# Fitting an antibody to a response regulator, one substitution at a time

A methionine, with its flexible, sulfur-bearing side chain, sits on a helix of our target, a response regulator from Alphaproteobacteria with a CheY-like receiver domain. The site around it mixes acidic side chains with a leucine and valine-bearing strands.

The target sequence is: MSDGVVLIVEDETMILLDLESALEEAGFQVVGVRNAAEALAAFDPDPTRFKAVLTDIRLGPGQSGWEIARHLRRSNSTIPVVYMSGDSAVHWGAEGVPNSIMITKPFFLPQIITAVSQLLNARQAPETHI

The starting binder is an antibody Fv with heavy and light variable domains: VH: QVQLVQSGAEVKKPGSSVKVSCKASGYRFRYRATHWVRQAPGQGLEWMGEILPILDTIDYNQRFKGRVTITADESTSTAYMELSSLRSEDTAVYYCARSLSTDSPIFDIWGQGTLVTVSS VL: DIVMTQTPLSLSVTPGQPASISCRSSQSLLDDNGNSILHWYLQKPGQSPQLLIIEASYRFSGVPDRFSGSGSGTDFTLKISRVEAEDVGVYYCMQGLESPLTFGQGTKLEIK

In silico complex, binder last:
């Protein structure tokens, strides 16, 4: 099994470049986009193309990371989701999709790699009740 | 060791076509956009279009609509630009360039350029 | 199409002296998030272009710190604090906000 393709949704270019570089160094293929419209345009033609999504919650105008993750889960119900937040994660329990991970900014890049890898491993294994 | 290597210089007659190749190495070609930019002698840079294989997307500068075709062969990590109905004004150096980000058109790696001369 | 206008089109500089290049766009280059989608390239004589500045102000990896970019929206500036012989070439700004991507006309930097 090859490394998964990770969809990254991040509106700050320098953060997006850092995330792309870190995930590529860890062996993933990546597609980085800056907003919800681009994320859906990348995802909707082939919902199985991506093995995971890493999304900022606040993406400026348009849909938030919460809404992106819910949309993706309609067509790929178990897609691993990692949220990134600059604010307190107080809404994650109510807004986050099941079996997702939240990482608070500022983060260390290894935290991102660990979160993505953990969710991908859980998806491959026999169903794990978390 | 990331590089883009283009095919050699060409001399063409007006009305014909040219196809320039751009072979990528040192990175995963499918996951980066490849752009085409040309430069007429003594002139500035003009963007022609792009292709991003992972998303199956192609975008063209409308000034070349109907004359330019951009393709990619993922098995050889090679992008192609074909320009048809050549005119003397199409004499230029043609560059391919890689997008630094998969989605943002920031060109961090450029090919060496391919001179296409159109003369009667 | 967004028109990019550079001034001056040619610049002669004594080695060690500063240089400043202006780039103006016909429309705001701010994206919805407030980033200015404007990049700077240098084309040295006989070479392909090379990336210098990302999004108006971020220096690309390996670019000397004597290069700096500033500006927002429609007005942008590239500065070289102390020009060196290796800085000779043509400088281009490029907008990446809207298709078609467009470049300024170029500014030729020479040593006098």
């Amino acid at each position: 099994m090859s490394d998964g393709v990770v969809l990254i949704v991040e509106d700050e270019t320098m953060i997006l470049l850092d995330l792309e570089s870190a995930l590529e160094e860890a062996g993933f293929q990546v597609v980085g986009v800056r907003n919800a419209a681009e994320a859906l345009a990348a995802f909707d033609p082939d919902p199985t193309r991506f093995k995971a999504v890493l999304t900022d919650i606040r993406l400026g105008p348009g849909q938030s990371g919460w809404e992106i993750a819910r949309h993706l889960r309609r067509s790929n119900s178990t897609i691993p989701v990692v949220y990134m937040s600059g604010d307190s994660a107080v809404h994650w329990g109510a807004e986050g999709v099941p079996n997702s991970i939240m990482i608070t900014k500022p983060f260390f890049l290894p935290q991102i790699i660990t979160a993505v890898s953990q969710l991908l491993n859980a998806r491959q294994a026999p169903e794990t009740h978390i | 060791q990331v590089q883009l290597v283009q095919s050699g210089a060409e001399v063409k007659k007006p009305g014909s076509s040219v196809k320039v190749s751009c072979k990528a190495s040192g990175y995963r070609f499918r996951y980066r956009a490849t752009h085409w930019v040309r430069q007429a002698p003594g002139q500035g840079l003009e963007w022609m279009g792009e292709i991003l294989p992972i998303l199956d997307t192609i975008d063209y500068n409308q000034r070349f609509k109907g004359r330019v075709t951009i393709t990619a062969d993922e098995s050889t990590s090679t992008a192609y630009m074909e320009l048809s109905s050549l005119r003397s004004e199409d004499t230029a150096v043609y560059y391919c360039a890689r997008s630094l980000s998969t989605d943002s058109p920031i060109f961090d790696i450029w090919g060496q350029g391919t001179l296409v001369t159109v003369s009667s | 199409d967004i028109v990019m206008t550079q001034t001056p089109l040619s610049l002669s500089v004594t080695p060690g002296q500063p240089a400043s290049i202006s780039c103006r766009s016909s429309q705001s280059l701010l994206d919805d998030n407030g980033n200015s989608i404007l990049h700077w390239y240098l084309q040295k004589p006989g070479q392909s272009p090379q990336l210098l500045i990302i999004e108006a102000s971020y220096r690309f990896s390996g670019v000397p710190d004597r290069f700096s970019g500033s500006g927002s929206g429609t007005d942008f500036t590239l500065k070289i604090s102390r020009v060196e012989a290796e800085d000779v070439g043509v400088y281009y700004c490029m907008q990446g906000l809207e298709s078609p991507l467009t470049f300024g006309q170029g500014t030729k930097l020479e040593i006098k």

Numbering runs sequentially along each chain rather than following an antibody scheme. Nothing here has been assayed, and all structures and effects on binding are a model's predictions. Each mutant is built on the current lead, the best design so far, and compared with it.

## Light Y58N

Light Y58N, in CDR-L2, is predicted to outperform the starting design. The tyrosine rests against that methionine, target M14. Asparagine keeps the contact, and light I54 now reaches M14 too, so the smaller side chain may let the loop settle closer. This mutant becomes the current lead.

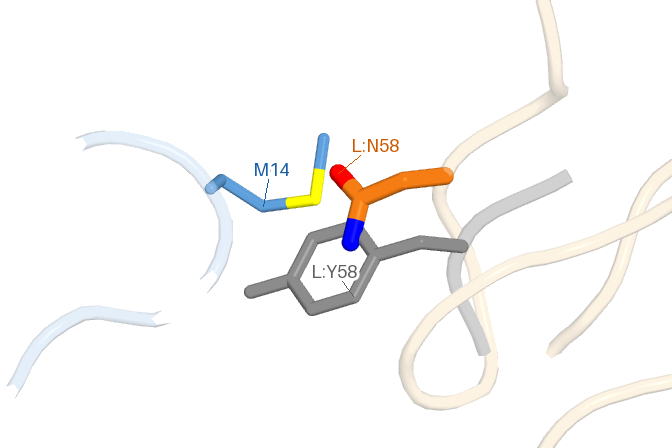
Light Y58N beside target M14, with the old side chain gray, the new one orange and target residues blue. Only one of the repeated predictions is pictured each time, with dashes for its possible hydrogen bonds; the description keeps to bonds found in a majority of the models.

## Heavy Y31H

Heavy Y31H, in CDR-H1, gives far weaker predicted binding than the current lead. The tyrosine lies across target strand residues V5 and Q29. Histidine's smaller, more polar ring may cover them poorly, but the mutant cannot be placed reliably, so its contacts are unknown.

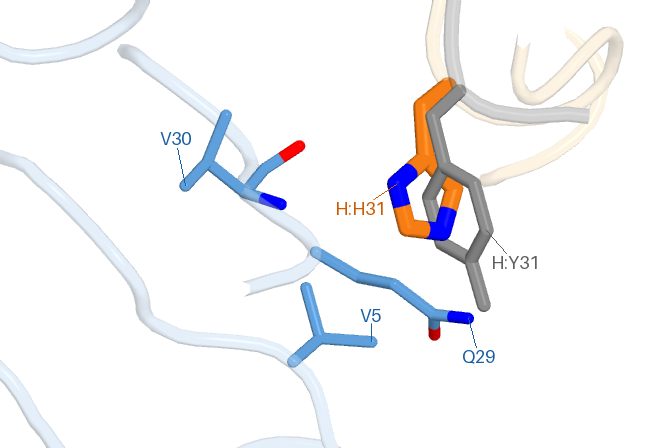
Heavy Y31H laid onto the earlier design's pose, near target V5, Q29 and V30.

## Heavy Y31D

With heavy Y31D, the binder's hold is expected to loosen sharply. Aspartate still meets target Q29 but loses V5, which plausibly prefers a ring to a short, charged neighbor. Elsewhere, heavy I54 picks up V5 and heavy D56 forms a salt bridge with target R49. Light N35 takes over from light N33 in bonding to the target D11 backbone, and light I54 leaves target M14.

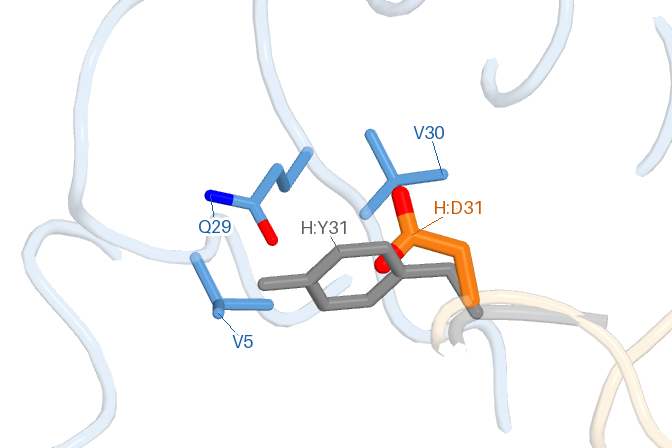
Heavy Y31D with target V5, Q29 and V30.

## Light N33Y

Light N33Y, in CDR-L1, is predicted to fall far short of the current lead. Asparagine hydrogen-bonds to the side chain and backbone of target D11 and leans on E12. Tyrosine still touches D11, but spreads over target L59, G60 and P61 and bonds to the L59 backbone, while light I54 loses target M14. The wider footprint seems a poor trade for well-placed bonds to D11.

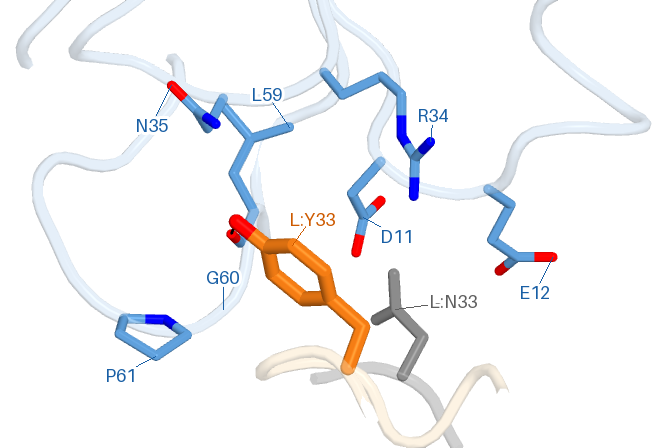
Light N33Y among target D11, E12, L59, G60 and P61.

## Heavy T102W

Heavy T102W, in CDR-H3, is modelled as a much weaker binder than the current lead. Threonine hydrogen-bonds to target E20 through its backbone and hydroxyl while fitting against target V31 and G32. Tryptophan lacks that hydroxyl and is probably too bulky, though there is no dependable structure of the mutant to confirm it.

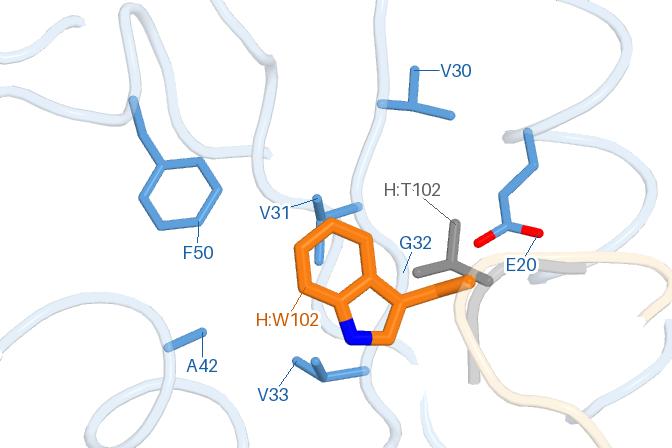
Heavy T102W laid onto the earlier design's pose, near target E20, V31 and G32.

## Light D31Q

With light D31Q in CDR-L1, the hold on the target is predicted to tighten. Aspartate forms a salt bridge with target R34, whereas glutamine only grazes R34 and D11. The contacts alone do not explain the gain, although removing a negative charge near the target's acidic D11 may help. The substitution joins light Y58N in the current lead.

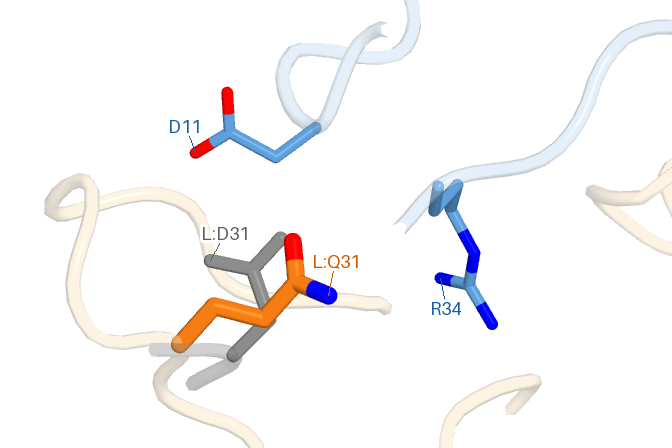
Light D31Q with target D11 and R34.

## Light N58F

Light N58F is predicted to underperform the current lead by a wide margin. It puts an aromatic ring back where asparagine meets target M14. No trustworthy binding arrangement emerges, but the result fits the earlier preference for asparagine over tyrosine.

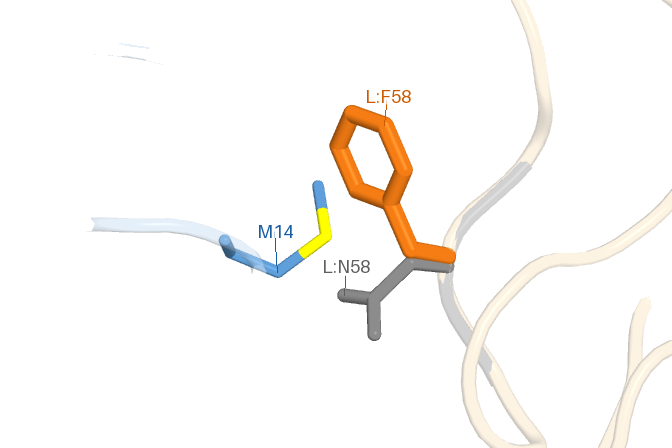
Light N58F laid onto the earlier design's pose, beside target M14.

## Heavy R28H

Heavy R28H, in CDR-H1, is about equivalent to the current lead in predicted binding. Histidine touches and hydrogen-bonds to target Q29 just as arginine does, suggesting that arginine's length and charge are dispensable. Among the changes elsewhere, light N35 gains a hydrogen bond to target E12 and heavy D103 loses its salt bridge with target R34. The lead keeps arginine.

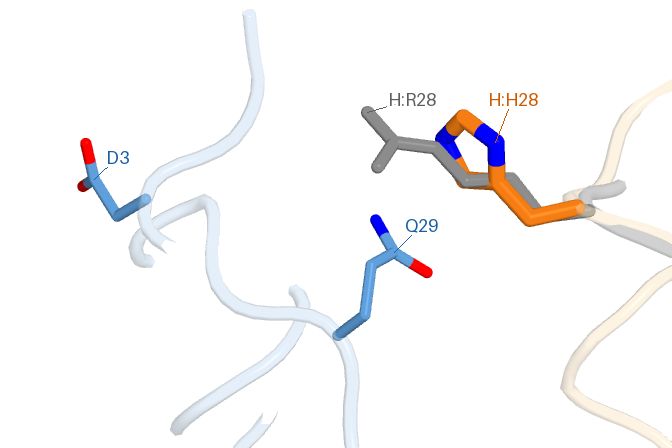
Heavy R28H with target D3 and Q29.

## Light D32G

With light D32G in CDR-L1, the binder's hold is expected to stay about the same. Aspartate sits against target P61, which glycine hardly reaches. New hydrogen bonds, from light Q31 to target R34 and from light N35 to target E12, may make up the difference. The substitution is not carried forward.

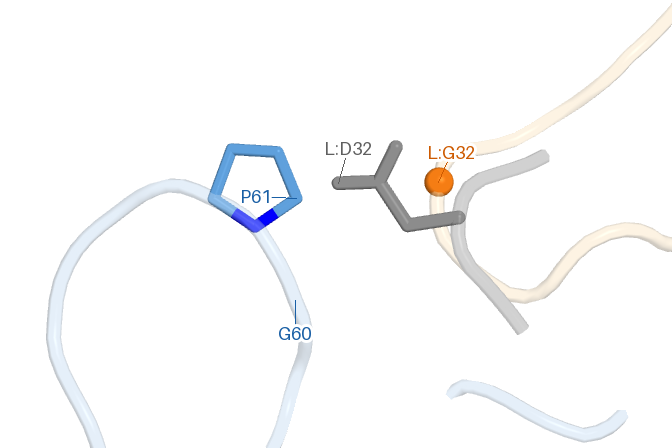
Light D32G beside target G60 and P61.

## Light N58W

Light N58W is predicted to trail the current lead badly. Tryptophan still contacts target M14, but CDR-H3 suffers: heavy S101 loses its hydrogen bond to target E20, and heavy D103 loses its backbone bond to target G32 and its contact with V33. Tyrosine, phenylalanine and tryptophan all rank below asparagine here, which suggests that bulk disturbs how the antibody seats.

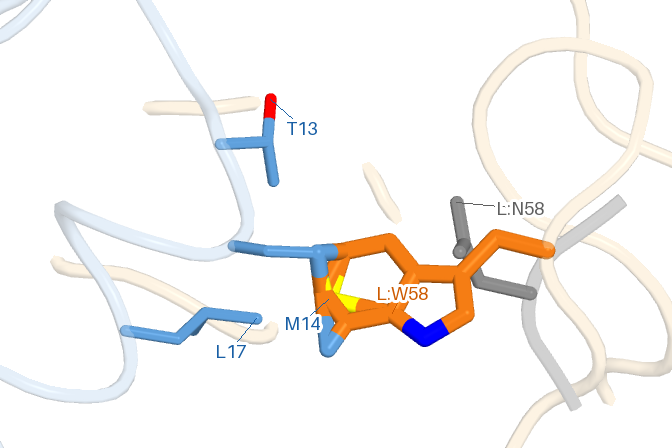
Light N58W with target T13, M14 and L17.

## Light D32N

Light D32N comes out level with the current lead in computed binding. Asparagine preserves the contact with target P61 without the charge. Target R34 swaps its salt bridge from heavy D103 to light E55 and bonds to light Q31, while heavy S101 lets go of target E20. As with glycine, the position looks tolerant, and the lead is unchanged.

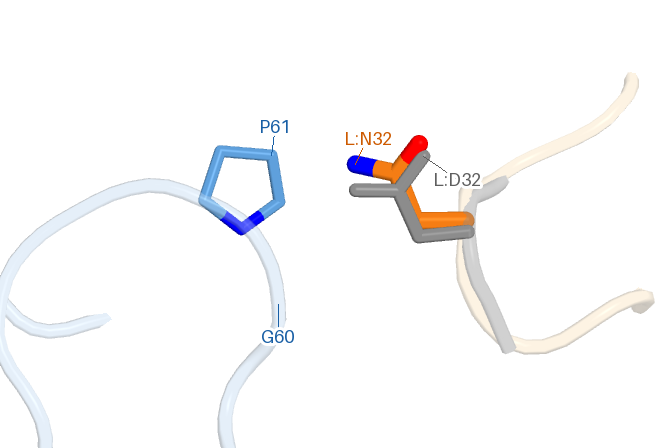
Light D32N beside target G60 and P61.

## Light N35R

With light N35R in CDR-L1, the hold is predicted to loosen. Asparagine only brushes target E12, and arginine makes a salt bridge with it. However, light N33 loses its own contact with E12, and light I54 comes away from target M14. The long side chain may gain its charge pair at the expense of the surrounding fit.

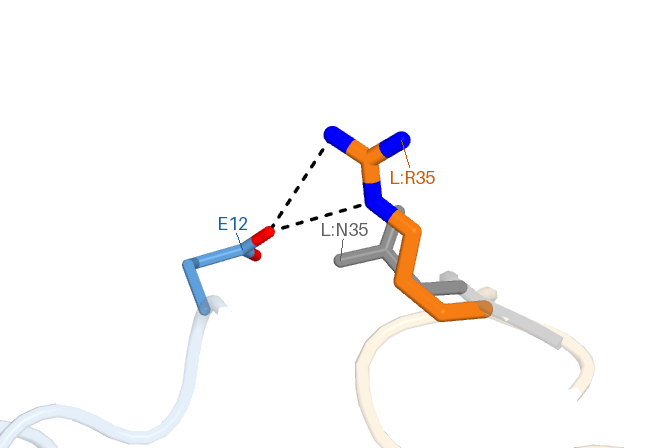
Light N35R with target E12.

## Heavy S101G

Heavy S101G, in CDR-H3, is predicted to outperform the current lead. Serine hydrogen-bonds to target E20, while glycine just skims L17 and E20. The salt bridge from heavy R32 to target E24 also goes, as do some CDR-H3 contacts with target G32. These losses do not explain the improvement; perhaps glycine lets the loop adopt a less strained shape. This mutant becomes the current lead.

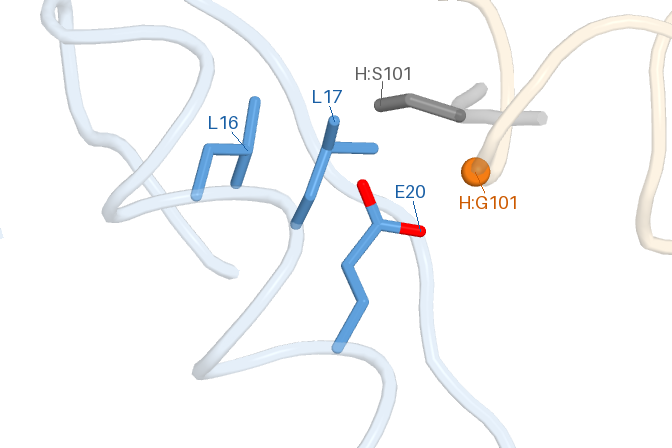
Heavy S101G near target L16, L17 and E20.

## Heavy S104Q

Heavy S104Q, also in CDR-H3, is roughly equivalent to the current lead in predicted binding. Serine scarcely reaches target T13 and L17, and the longer glutamine settles against T13. Heavy I54 also meets target R49, and light N35 bonds to target E12. The added contacts bring no clear benefit, so serine stays.

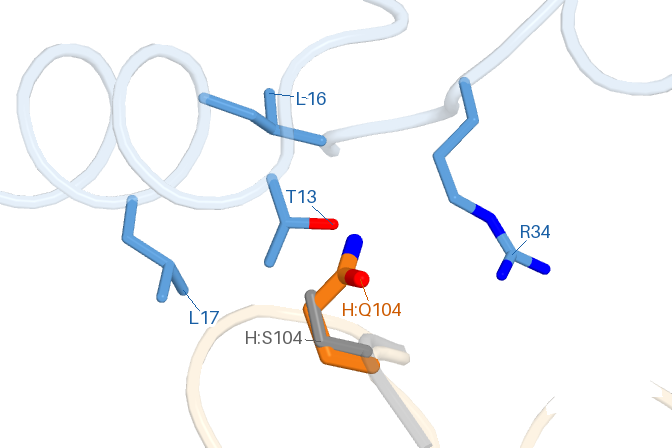
Heavy S104Q with target T13, L16, L17 and R34.

## Heavy Y31R

With heavy Y31R, the binder's hold is expected to loosen greatly. Arginine keeps target Q29 and adds a salt bridge with E24, but gives up V5, and light N58 loses target M14. Histidine, aspartate and arginine all fare far worse than tyrosine, so a broad aromatic face probably matters more here than either charge.

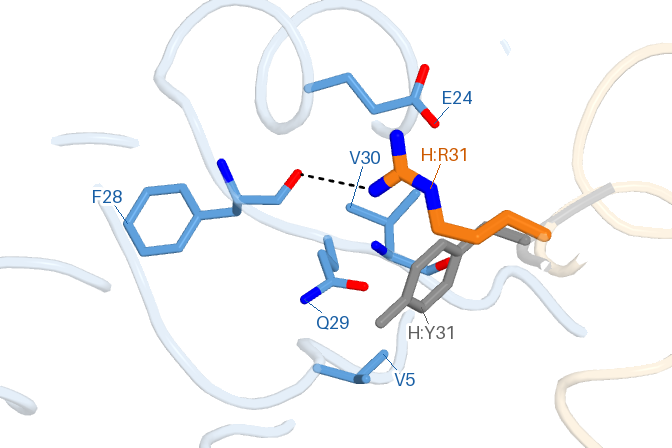
Heavy Y31R among target V5, E24 and Q29.

## Light N33G

Light N33G is predicted to underperform the current lead. Asparagine's hydrogen bonds to target D11 and its contact with E12 disappear, and glycine makes no lasting contact in their place. Since tyrosine also forfeits those bonds, the amide's fit to D11 is the likely asset.

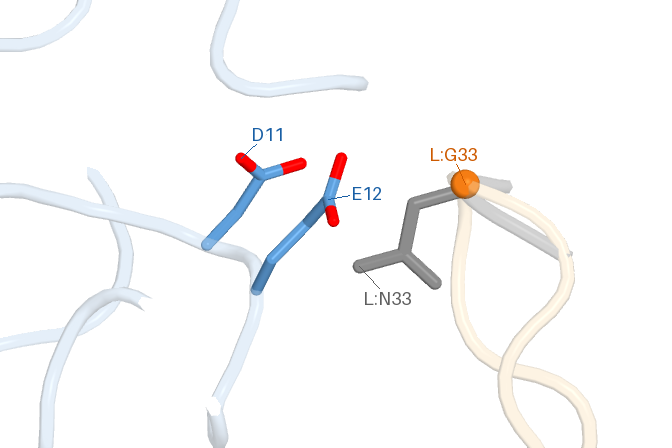
Light N33G with target D11 and E12.

## Heavy I54W

Heavy I54W, in CDR-H2, gives far weaker modelled binding than the current lead. Isoleucine rests on target V31, and tryptophan extends that contact to A42, R49 and F50. But the antibody shifts: heavy L55 loses target V31 and R49, and heavy Y31 trades target Q29 for V31. The large ring appears to displace useful neighbors, even though heavy R32 regains its salt bridge with target E24.

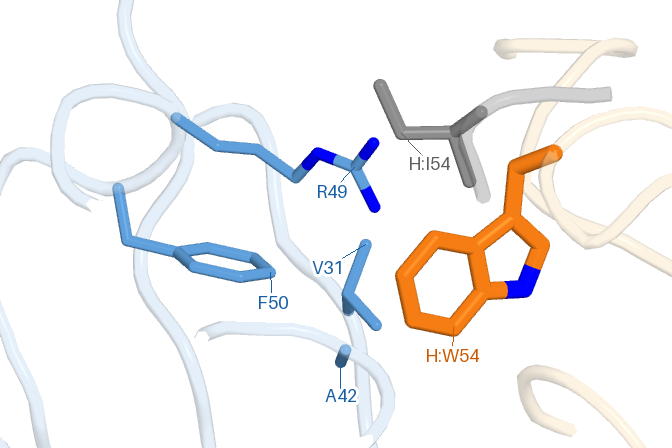
Heavy I54W with target V31, A42, R49 and F50.

## Light Y58N, light D31Q and heavy S101G together

The best design of the series carries these three substitutions. It is predicted to bind far better than the start, and its interface is modelled with confidence.

Its sequence is: VH: QVQLVQSGAEVKKPGSSVKVSCKASGYRFRYRATHWVRQAPGQGLEWMGEILPILDTIDYNQRFKGRVTITADESTSTAYMELSSLRSEDTAVYYCARSLGTDSPIFDIWGQGTLVTVSS VL: DIVMTQTPLSLSVTPGQPASISCRSSQSLLQDNGNSILHWYLQKPGQSPQLLIIEASNRFSGVPDRFSGSGSGTDFTLKISRVEAEDVGVYYCMQGLESPLTFGQGTKLEIK

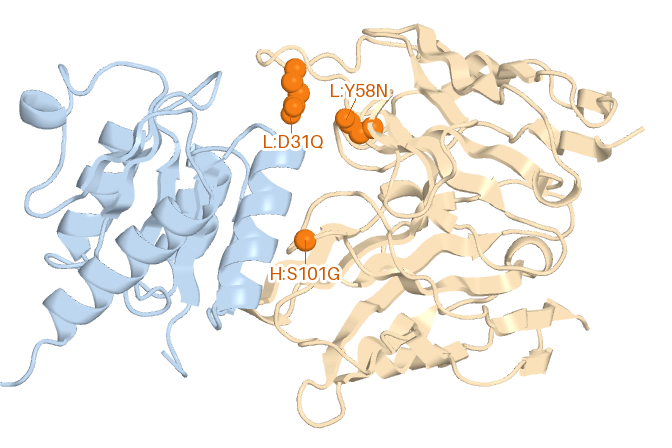
The whole final complex, with the target pale blue, the binder pale orange and side chains that differ from the start as orange spheres.

## What this target wants from a binder

On the heavy chain, the predictions favor tyrosine at 31 across target V5 and Q29, and a small hydroxyl-bearing threonine at 102 linking target E20 to V31 and G32. Aliphatic side chains complete this surface, with heavy I54 and L55 on target V31 and heavy L100 on target L17, although neither binder leucine is varied here. Glycine is preferred to serine at heavy 101.

On the light chain, they favor neutral amides: asparagine at 33 to bond with target D11, asparagine at 58 against target M14, and glutamine over aspartate at 31. Light E55 adds a hydrogen bond to target T13. Light 32, heavy 28 and heavy 104 tolerate the substitutions tried.

The predictions argue against aromatic rings at light 33 and 58, glycine at light 33, tryptophan at heavy 54 and 102, and histidine or a charged residue at heavy 31. They also disfavor arginine at light 35, where a new salt bridge comes with the loss of existing contacts.